A glutamate in a helix, flanked in sequence by a second glutamate and a tyrosine, is the most distinctive residue of this site, placing negative charge directly beside aromatic surface. The target is a HigA family addiction module antidote protein from Aurantimonadaceae, and the binder is a nanobody, numbered sequentially along its chain.

Target sequence: MPSFARPIHPGEYLREEYLVPLGLSAGSLARRLSLPRTRIERIVKKEVGISSDTALRLGRYFGTRQQFWTNFQHAYELETGARTLAGELEAITPRSEEQGAA

Starting nanobody: EVQLVESGGGLVRAGGSLRLSCAASLRTLTSGGYAMGWFRQDPGKEREFVAAIFLRSGRASYPDSVKGRFTISKDNARNAVYLQMNNLKPEDTAVYYCAVTDDFLFTEETFLYWGQGTQVTVSS

Predicted structure:
């Protein structure tokens, strides 16, 4: 599966593909979603991820597929996690490679 | 339903350049979170992601195999994207397909609409 050269945070995507082109601020989006301003601000600043509550509201407001934002968040977490945990994951022996008597 | 028409393929010597074009029939692509991109395929192999561009922001994505040599660009007025391919190598020989997605992942499975393909042949 191809990956981005740099994993794009879903908040960065939200800002670049939606907020900036549509002239929406984080505050105005938060009001339209009935959410605190700080929740949207932290997302677009890449300080926190997109929760399922926020994802459903974004999907309703922007008309994206129901699971779009949650899938984006999960893909971002897996991509960043795979990079961060590479050494720890390599230390785990897959069950299929285990010796029964070893 | 989106119709995609590729052009610009052909025969070129190694080290040369080609510019592929893809025109889309659907004008509303710029109103959503769409991306357009290119895949390529050798006979008997899986399609390989080559480049994609988000139509609203203009953010582009490339695999390492073509990064620095290929550049994707968009022309929203013409509802088109272009792939500038420089410093071409024989291994770039393939059928190149234009495609459209409404997803953030650029895999063969996430793209919704596909062109018929254009042949690029790079001779040594």
């Amino acid at each position: 599966m191809p990956s981005f050269a740099r994993p794009i945070h879903p908040g960065e995507y939200l800002r670049e593909e939606y907020l900036v082109p549509l002239g929406l601020s984080a505050g105005s989006l938060a009001r339209r979603l009935s959410l605190p301003r700080t929740r949207i601000e932290r997302i677009v600043k890449k300080e926190v991820g997109i929760s399922s509550d926020t994802a459903l509201r974004l999907g309703r407001y922007f008309g994206t597929r129901q699971q779009f934002w949650t899938n984006f968040q999960h893909a971002y977490e897996l991509e960043t996690g795979a990079r961060t945990l590479a050494g720890e994951l390599e230390a785990i022996t897959p069950r299929s490679e285990e010796q029964g008597a070893a | 339903e989106v119709q995609l028409v590729e052009s610009g393929g052909g025969l070129v010597r190694a080290g040369g350049s080609l510019r592929l074009s893809c025109a889309a029939s659907l004008r509303t692509l710029t109103s959503g979170g769409y991306a357009m991109g290119w895949f390529r395929q050798d006979p008997g192999k899986e399609r390989e992601f080559v480049a994609a561009i988000f139509l609203r922001s203009g953010r582009a994505s490339y695999p390492d195999s073509v990064k620095g040599r290929f550049t994707i660009s968009k022309d929203n007025a013409r509802n088109a994207v272009y792939l500038q391919m420089n410093n071409l190598k024989p291994e770039d020989t393939a059928v190149y397909y234009c495609a459209v997605t409404d997803d953030f992942l650029f895999t063969e499975e996430t793209f919704l609409y596909w062109g018929q393909g254009t042949q690029v042949t790079v001779s040594s």

All structures and effects described here are computed predictions, with no binding measurements behind them. Each step makes one substitution in the parent sequence, meaning the best design up to that point, and is judged against it.

## Step 1: Phe54 to Val

Phe54, in the binder's CDR2, rests against target Tyr13 and Glu17. Changing it to Val appears highly detrimental to predicted binding, and the parent sequence is kept. The variant has no reliable pose. Valine is hydrophobic too, but probably too short to cover the surface that the ring spans.

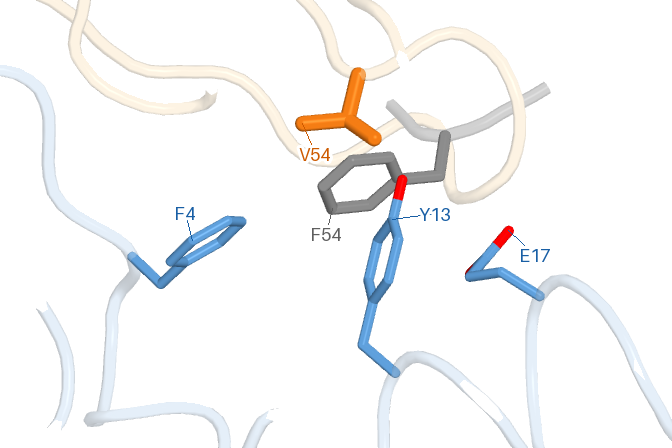
Phe54 to Val near target Phe4, Tyr13 and Glu17, with the old side chain gray, the new one orange and target residues blue. Here and below, any dashes link polar atoms that lie close in one sampled model; some don't hold up in repeat predictions, and the text doesn't count them.

## Step 2: Ser57 to Val

Binder Ser57, also in CDR2, touches target Glu16 and hydrogen bonds to Glu17 through both backbone and side chain. The Val variant looks, in the model, like a far worse binder than the parent sequence and is dropped. Its placement is uncertain. A plausible cause is that a branched hydrocarbon replaces a hydroxyl beside carboxylates that need polar partners.

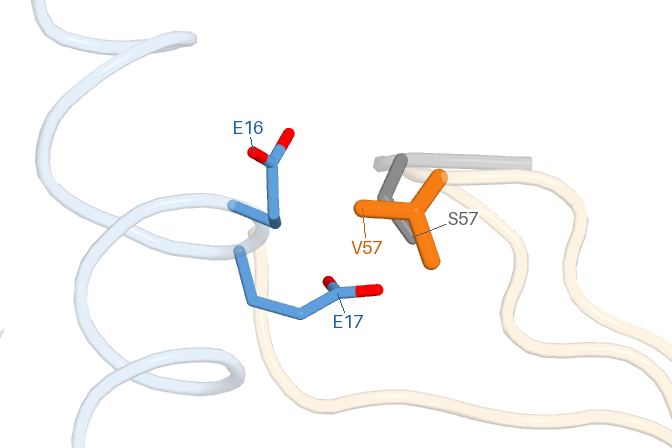
Ser57 to Val beside target Glu16 and Glu17.

## Step 3: Phe104 to Leu

Phe104, in the binder's CDR3, lies against a helical patch of target Phe68, Asn71, Phe72 and Ala75. The likely effect of Leu here is much weaker predicted binding, so Phe stays. No dependable complex emerges. Leucine preserves hydrophobicity but lacks the flat face that presumably suits the target's rings.

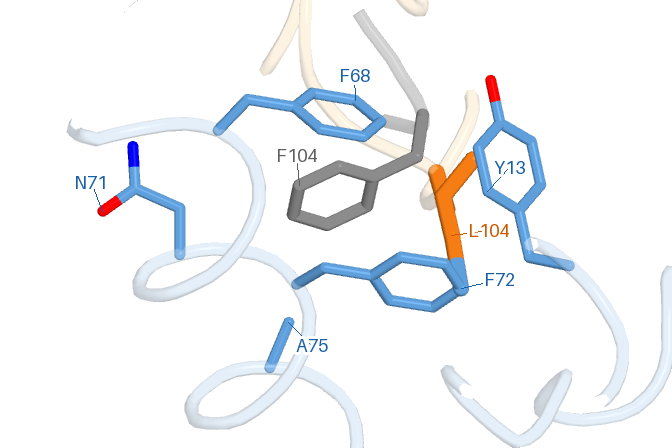
Phe104 to Leu among target Tyr13, Phe68, Asn71, Phe72 and Ala75.

## Step 4: Phe104 to Ile

Ile now replaces the same binder ring, the partner of target Phe68, Asn71, Phe72 and Ala75. The calculation reads this as a loss for binding, though a smaller one than with Leu, and it is not adopted. The pose is again unresolved, so contacts cannot explain the difference between the isomers.

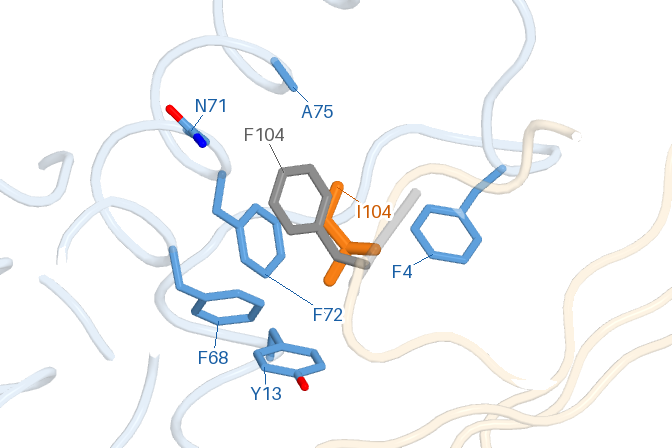
Phe104 to Ile with target Phe4, Tyr13, Phe68, Asn71, Phe72 and Ala75.

## Step 5: Arg56 to Ile

Arg56, in the binder's CDR2, contacts target Glu17 and Pro21, and its hydrogen bonds with Glu17 involve the backbone of each residue. With Ile, predicted binding deteriorates, and the parent sequence stands. The model cannot place the variant with confidence. Isoleucine might suit the proline, but its side chain offers Glu17 no hydrogen bond donor.

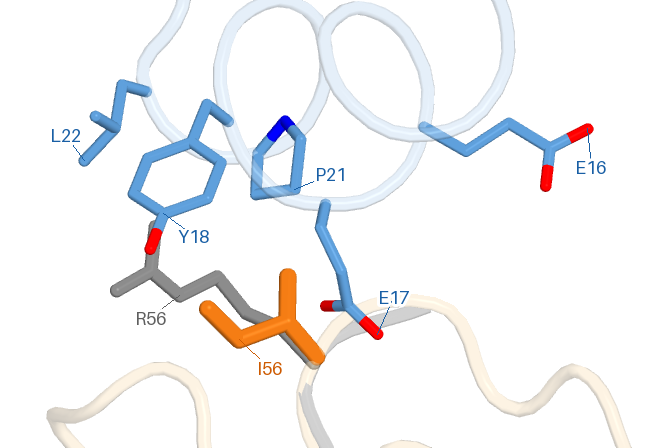
Arg56 to Ile, laid onto the earlier design's pose, near target Glu16, Glu17, Tyr18, Pro21 and Leu22.

## Step 6: Arg59 to Gln

Binder Arg59, in CDR2, forms salt bridges with target Glu12 and Glu16, touches Ile8, and sits near the like charge of Arg6. For Gln, the prediction is weakened binding, so Arg is retained. No firm pose is found. In this parent sequence, attraction to the glutamates probably outweighs repulsion from Arg6.

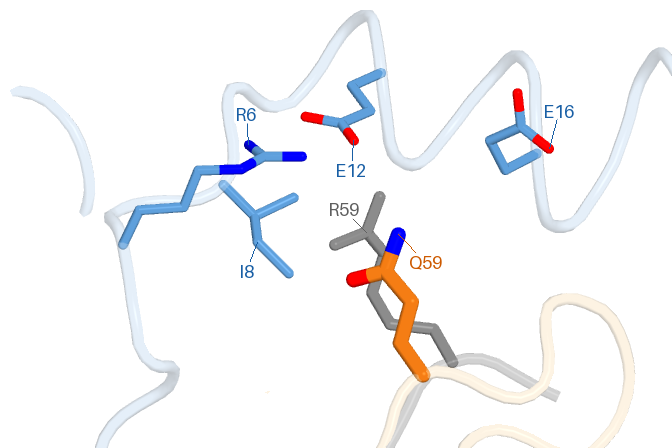
Arg59 to Gln beside target Arg6, Ile8, Glu12 and Glu16.

## Step 7: Asp103 to Asn

Asp103, in the binder's CDR3, joins its neighbor Asp102 in salt bridging to target Arg65. Changing it to Asn appears detrimental to modelled binding and is set aside. The variant's position is uncertain, but since Asn nearly matches Asp in shape, the missing charge is the likely cause.

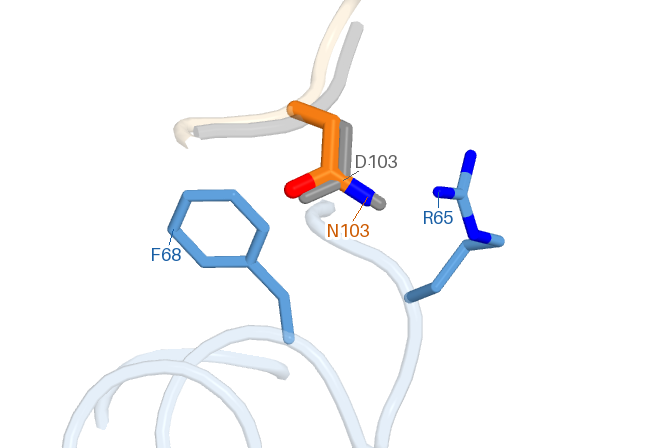
Asp103 to Asn near target Arg65 and Phe68.

## Step 8: Gly33 to Leu

Gly33, in the binder's CDR1, only grazes target Tyr13 and Tyr18. The Leu variant is predicted to be a far worse binder than the parent sequence, which is kept. No convincing pose results. There may be no room for a side chain, or the loop may need a backbone conformation that favors glycine.

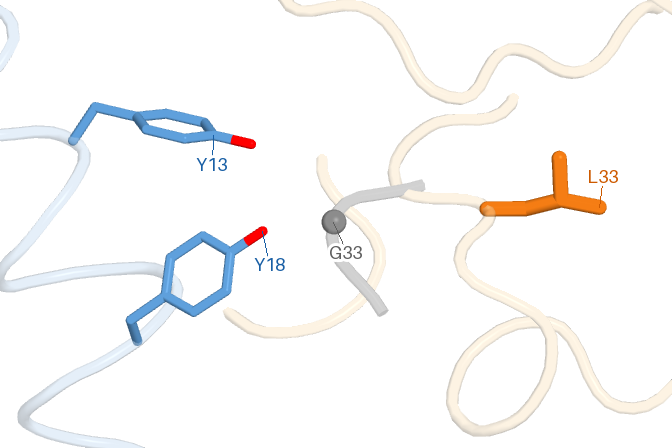
Gly33 to Leu, laid onto the earlier design's pose, near target Tyr13 and Tyr18.

## Step 9: Gly33 to Thr

The smaller, polar Thr takes the place of the same binder glycine, at the edge of target Tyr13 and Tyr18. The expected effect is weaker binding, and Gly remains. The pose is again unreliable. The milder penalty compared with Leu fits the idea of a cramped position.

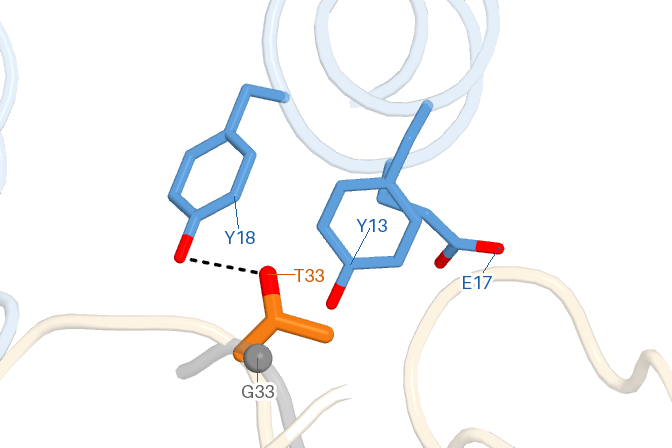
Gly33 to Thr with target Tyr13, Glu17 and Tyr18.

## Step 10: Phe104 to Met

Flexible Met replaces binder Phe104 against target Phe68, Asn71, Phe72 and Ala75. By the model's account this is a large loss for binding, and it is discarded. The complex is poorly defined. Even an adaptable hydrophobic chain seems unable to stand in for the ring.

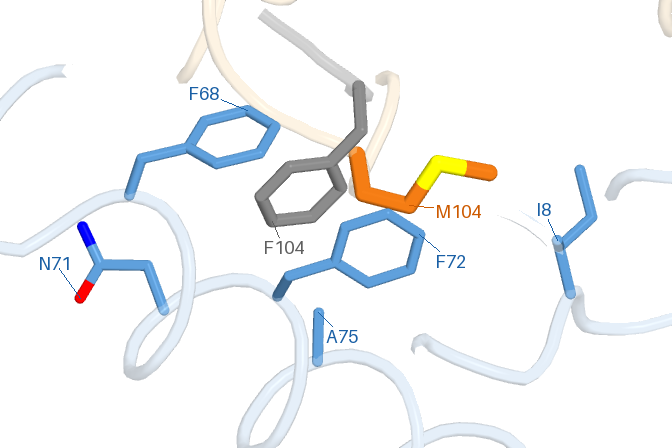
Phe104 to Met among target Ile8, Phe68, Asn71, Phe72 and Ala75.

## Step 11: Phe106 to Leu

Phe106, in the binder's CDR3, brushes target Phe4. With Leu, predicted binding persists essentially unchanged, and the parent sequence is kept. Leu106 settles against Phe4, while binder Phe104 gains contact with target Tyr13. This position near the target's N-terminus apparently accepts either hydrophobic shape.

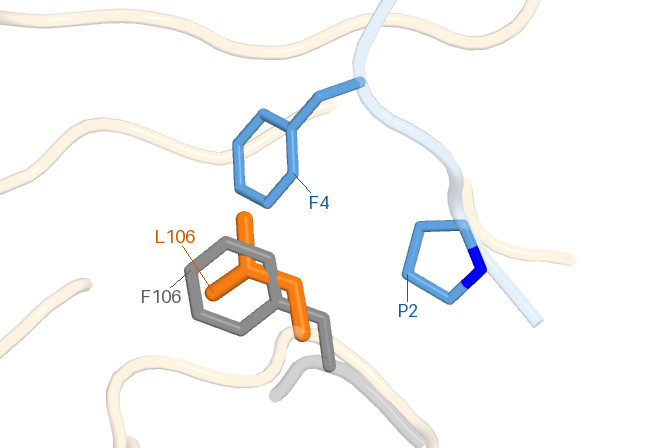
Phe106 to Leu near target Pro2 and Phe4.

## Step 12: Phe104 to Asn

Asn puts a small amide where binder Phe104 meets target Phe68, Asn71, Phe72 and Ala75. The computed verdict is greatly weakened binding, so Phe stays. No trustworthy pose is obtained. Asparagine gives up both size and hydrophobicity, probably leaving the patch poorly covered.

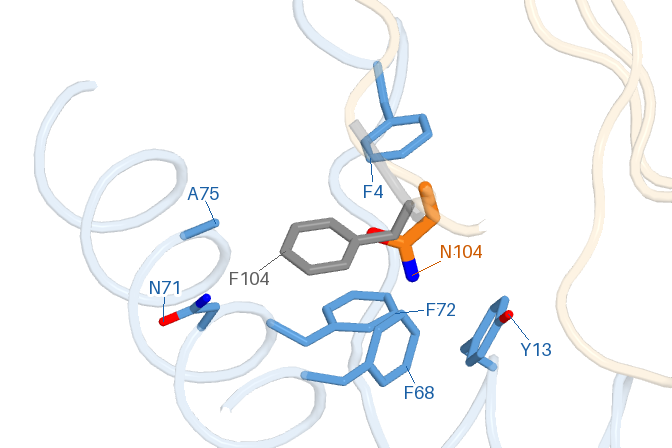
Phe104 to Asn, laid onto the earlier design's pose, with target Phe4, Tyr13, Phe68, Asn71, Phe72 and Ala75.

## Step 13: Gly32 to Val

Gly32, in the binder's CDR1, has no lasting contact with the target. Changing it to Val appears beneficial to predicted binding, and the variant becomes the parent sequence.

Val32 rests against target Tyr18 and Leu22, and the pose shifts. Binder Arg56 leaves Glu17 and hydrogen bonds to the backbone of target Pro21. Binder Arg59 gains a salt bridge to Glu17, and Phe104 reaches target Tyr13. The gain probably comes from covering unused hydrophobic surface, although the rearrangement may contribute.

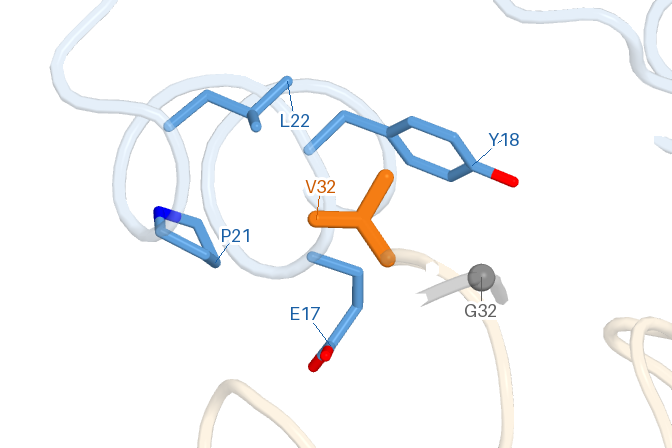
Gly32 to Val beside target Glu17, Tyr18, Pro21 and Leu22.

## Step 14: Arg56 to Asn

Binder Arg56 now touches target Pro21 and hydrogen bonds to its backbone. The Asn variant looks, in the model, like a far better binder than the parent sequence and is carried forward with Val32.

Asn56 hydrogen bonds to target Glu17 through backbone and side chain, and nestles against Glu17 and Pro21. Binder Val32 gains contact with target Pro21, Phe54 with Phe4, and Ser57 with Glu16. The Arg59 bridge to Glu17 and the Phe104 contact with Tyr13 disappear. A short amide seems to fit here better than a long cation, while supplying the donor that Ile lacked in the earlier parent sequence.

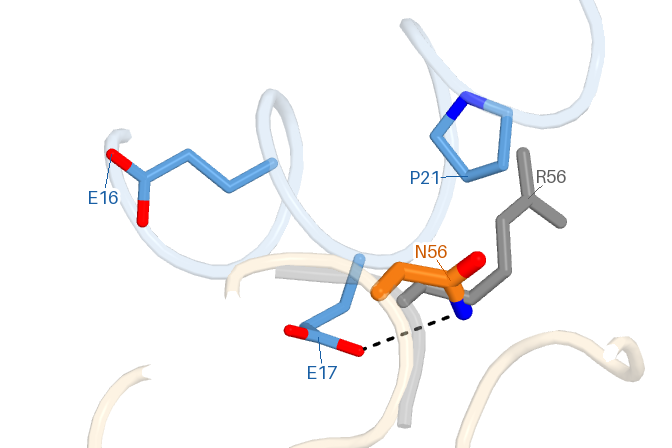
Arg56 to Asn, with the old binder laid onto the new pose, near target Glu16, Glu17 and Pro21.

## Step 15: Phe104 to Asn

This substitution is repeated in the current parent sequence, where binder Phe104 touches target Met1 as well as Phe68, Asn71, Phe72 and Ala75. The predicted effect is much weaker binding, and Phe is retained.

This time a pose can be read. Asn104 hydrogen bonds to the backbone of Phe68 and touches Phe68 and Phe72, but misses the rest of the patch. Binder Asp102 loses its salt bridge to target Arg65, and binder Ser61 and Phe106 both lose contact with target Phe4. The ring thus seems to steady the interface beyond its own contacts.

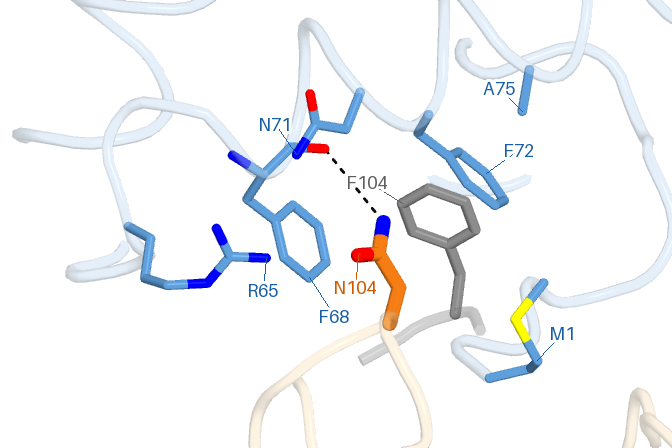
Phe104 to Asn with target Met1, Arg65, Phe68, Asn71, Phe72 and Ala75.

## Step 16: Leu105 to Ser

Leu105, in the binder's CDR3, makes glancing contact with target Met1 and Pro2. In the calculation, Ser here makes little difference to binding, and the parent sequence keeps Leu. Ser105 only skims Pro2. That so different a side chain is tolerated suggests this position contributes little.

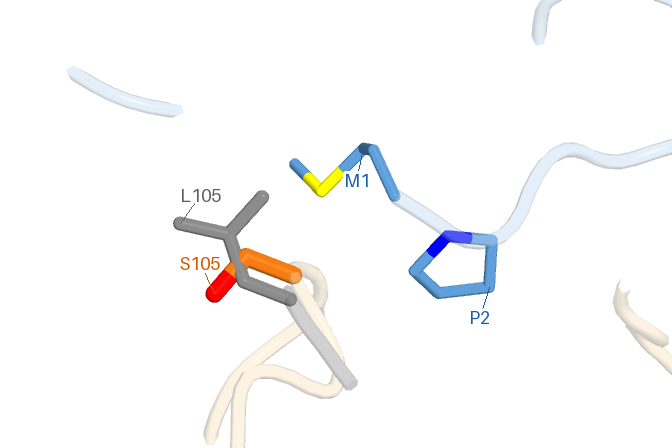
Leu105 to Ser near target Met1 and Pro2.

## Step 17: Ser57 to Tyr

Binder Ser57 touches target Glu16 and hydrogen bonds to Glu17 through backbone and side chain. With Tyr, predicted binding improves, and the substitution is carried forward.

Tyr57 keeps the backbone bond to Glu17, lies across target Ile8, Glu12, Tyr13, Glu16 and Glu17, and hydrogen bonds to Glu12. Binder Gly33 gains a backbone hydrogen bond to Glu17, while Phe54 loses contact with that residue. Binder Arg59 gives up its salt bridges to Glu12 and Glu16 and bonds to the backbone of target Arg6. Unlike Val, tyrosine keeps a hydroxyl and adds a broad ring, which probably more than repays these losses.

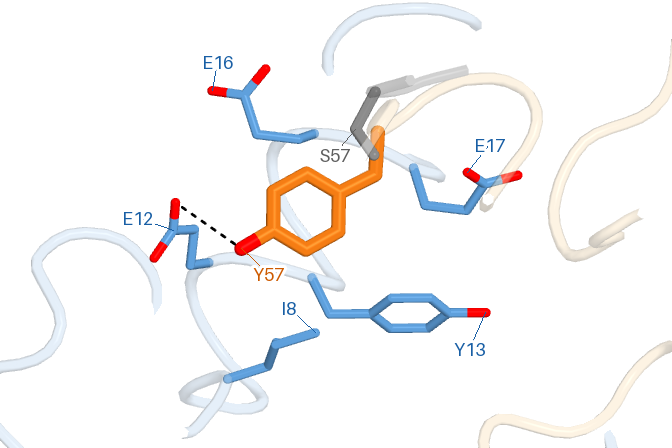
Ser57 to Tyr among target Ile8, Glu12, Tyr13, Glu16 and Glu17.

## What the target asks of a binder

The best design combines Gly32 to Val, Arg56 to Asn and Ser57 to Tyr. It has a confidently modelled interface and is predicted to bind far better than the starting nanobody.

Final nanobody: EVQLVESGGGLVRAGGSLRLSCAASLRTLTSVGYAMGWFRQDPGKEREFVAAIFLNYGRASYPDSVKGRFTISKDNARNAVYLQMNNLKPEDTAVYYCAVTDDFLFTEETFLYWGQGTQVTVSS

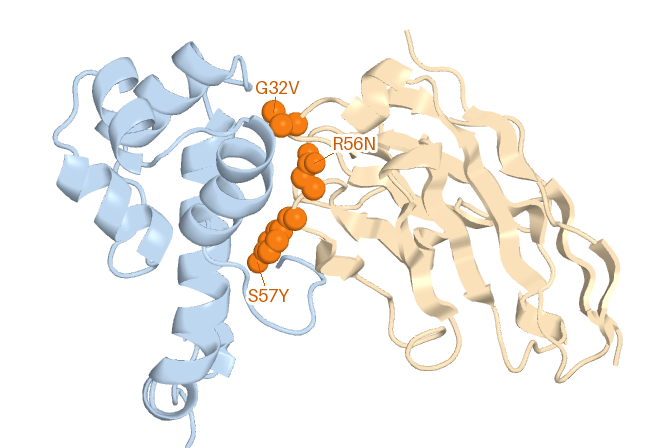
The final complex, with the target pale blue, the binder pale orange and side chains that differ from the start as orange spheres.

The predictions favor aromatic rings at binder position 104, against target Phe68, Asn71, Phe72 and Ala75, and at position 54, against Phe4 and Tyr13. Every non-aromatic replacement tried at these positions weakens predicted binding.

Around target Glu17, they favor hydrogen bonding combined with close fit: a short amide at binder position 56, tyrosine at 57, and glycine at 33, whose backbone joins in. Next door, a compact hydrophobic side chain at 32 covers target Tyr18, Pro21 and Leu22.

Negative charge is favored opposite target Arg65, supplied by binder Asp103 and the untested Asp102. Arg is preferred to Gln at binder position 59 in the starting design, although its salt bridges are absent from the final one. Binder positions 105 and 106 tolerate the substitutions tried.

The changes to avoid, on these predictions, are removing the ring at binder position 54 or 104, placing branched hydrocarbons at 56 or 57, adding a side chain at 33, and neutralizing Asp103.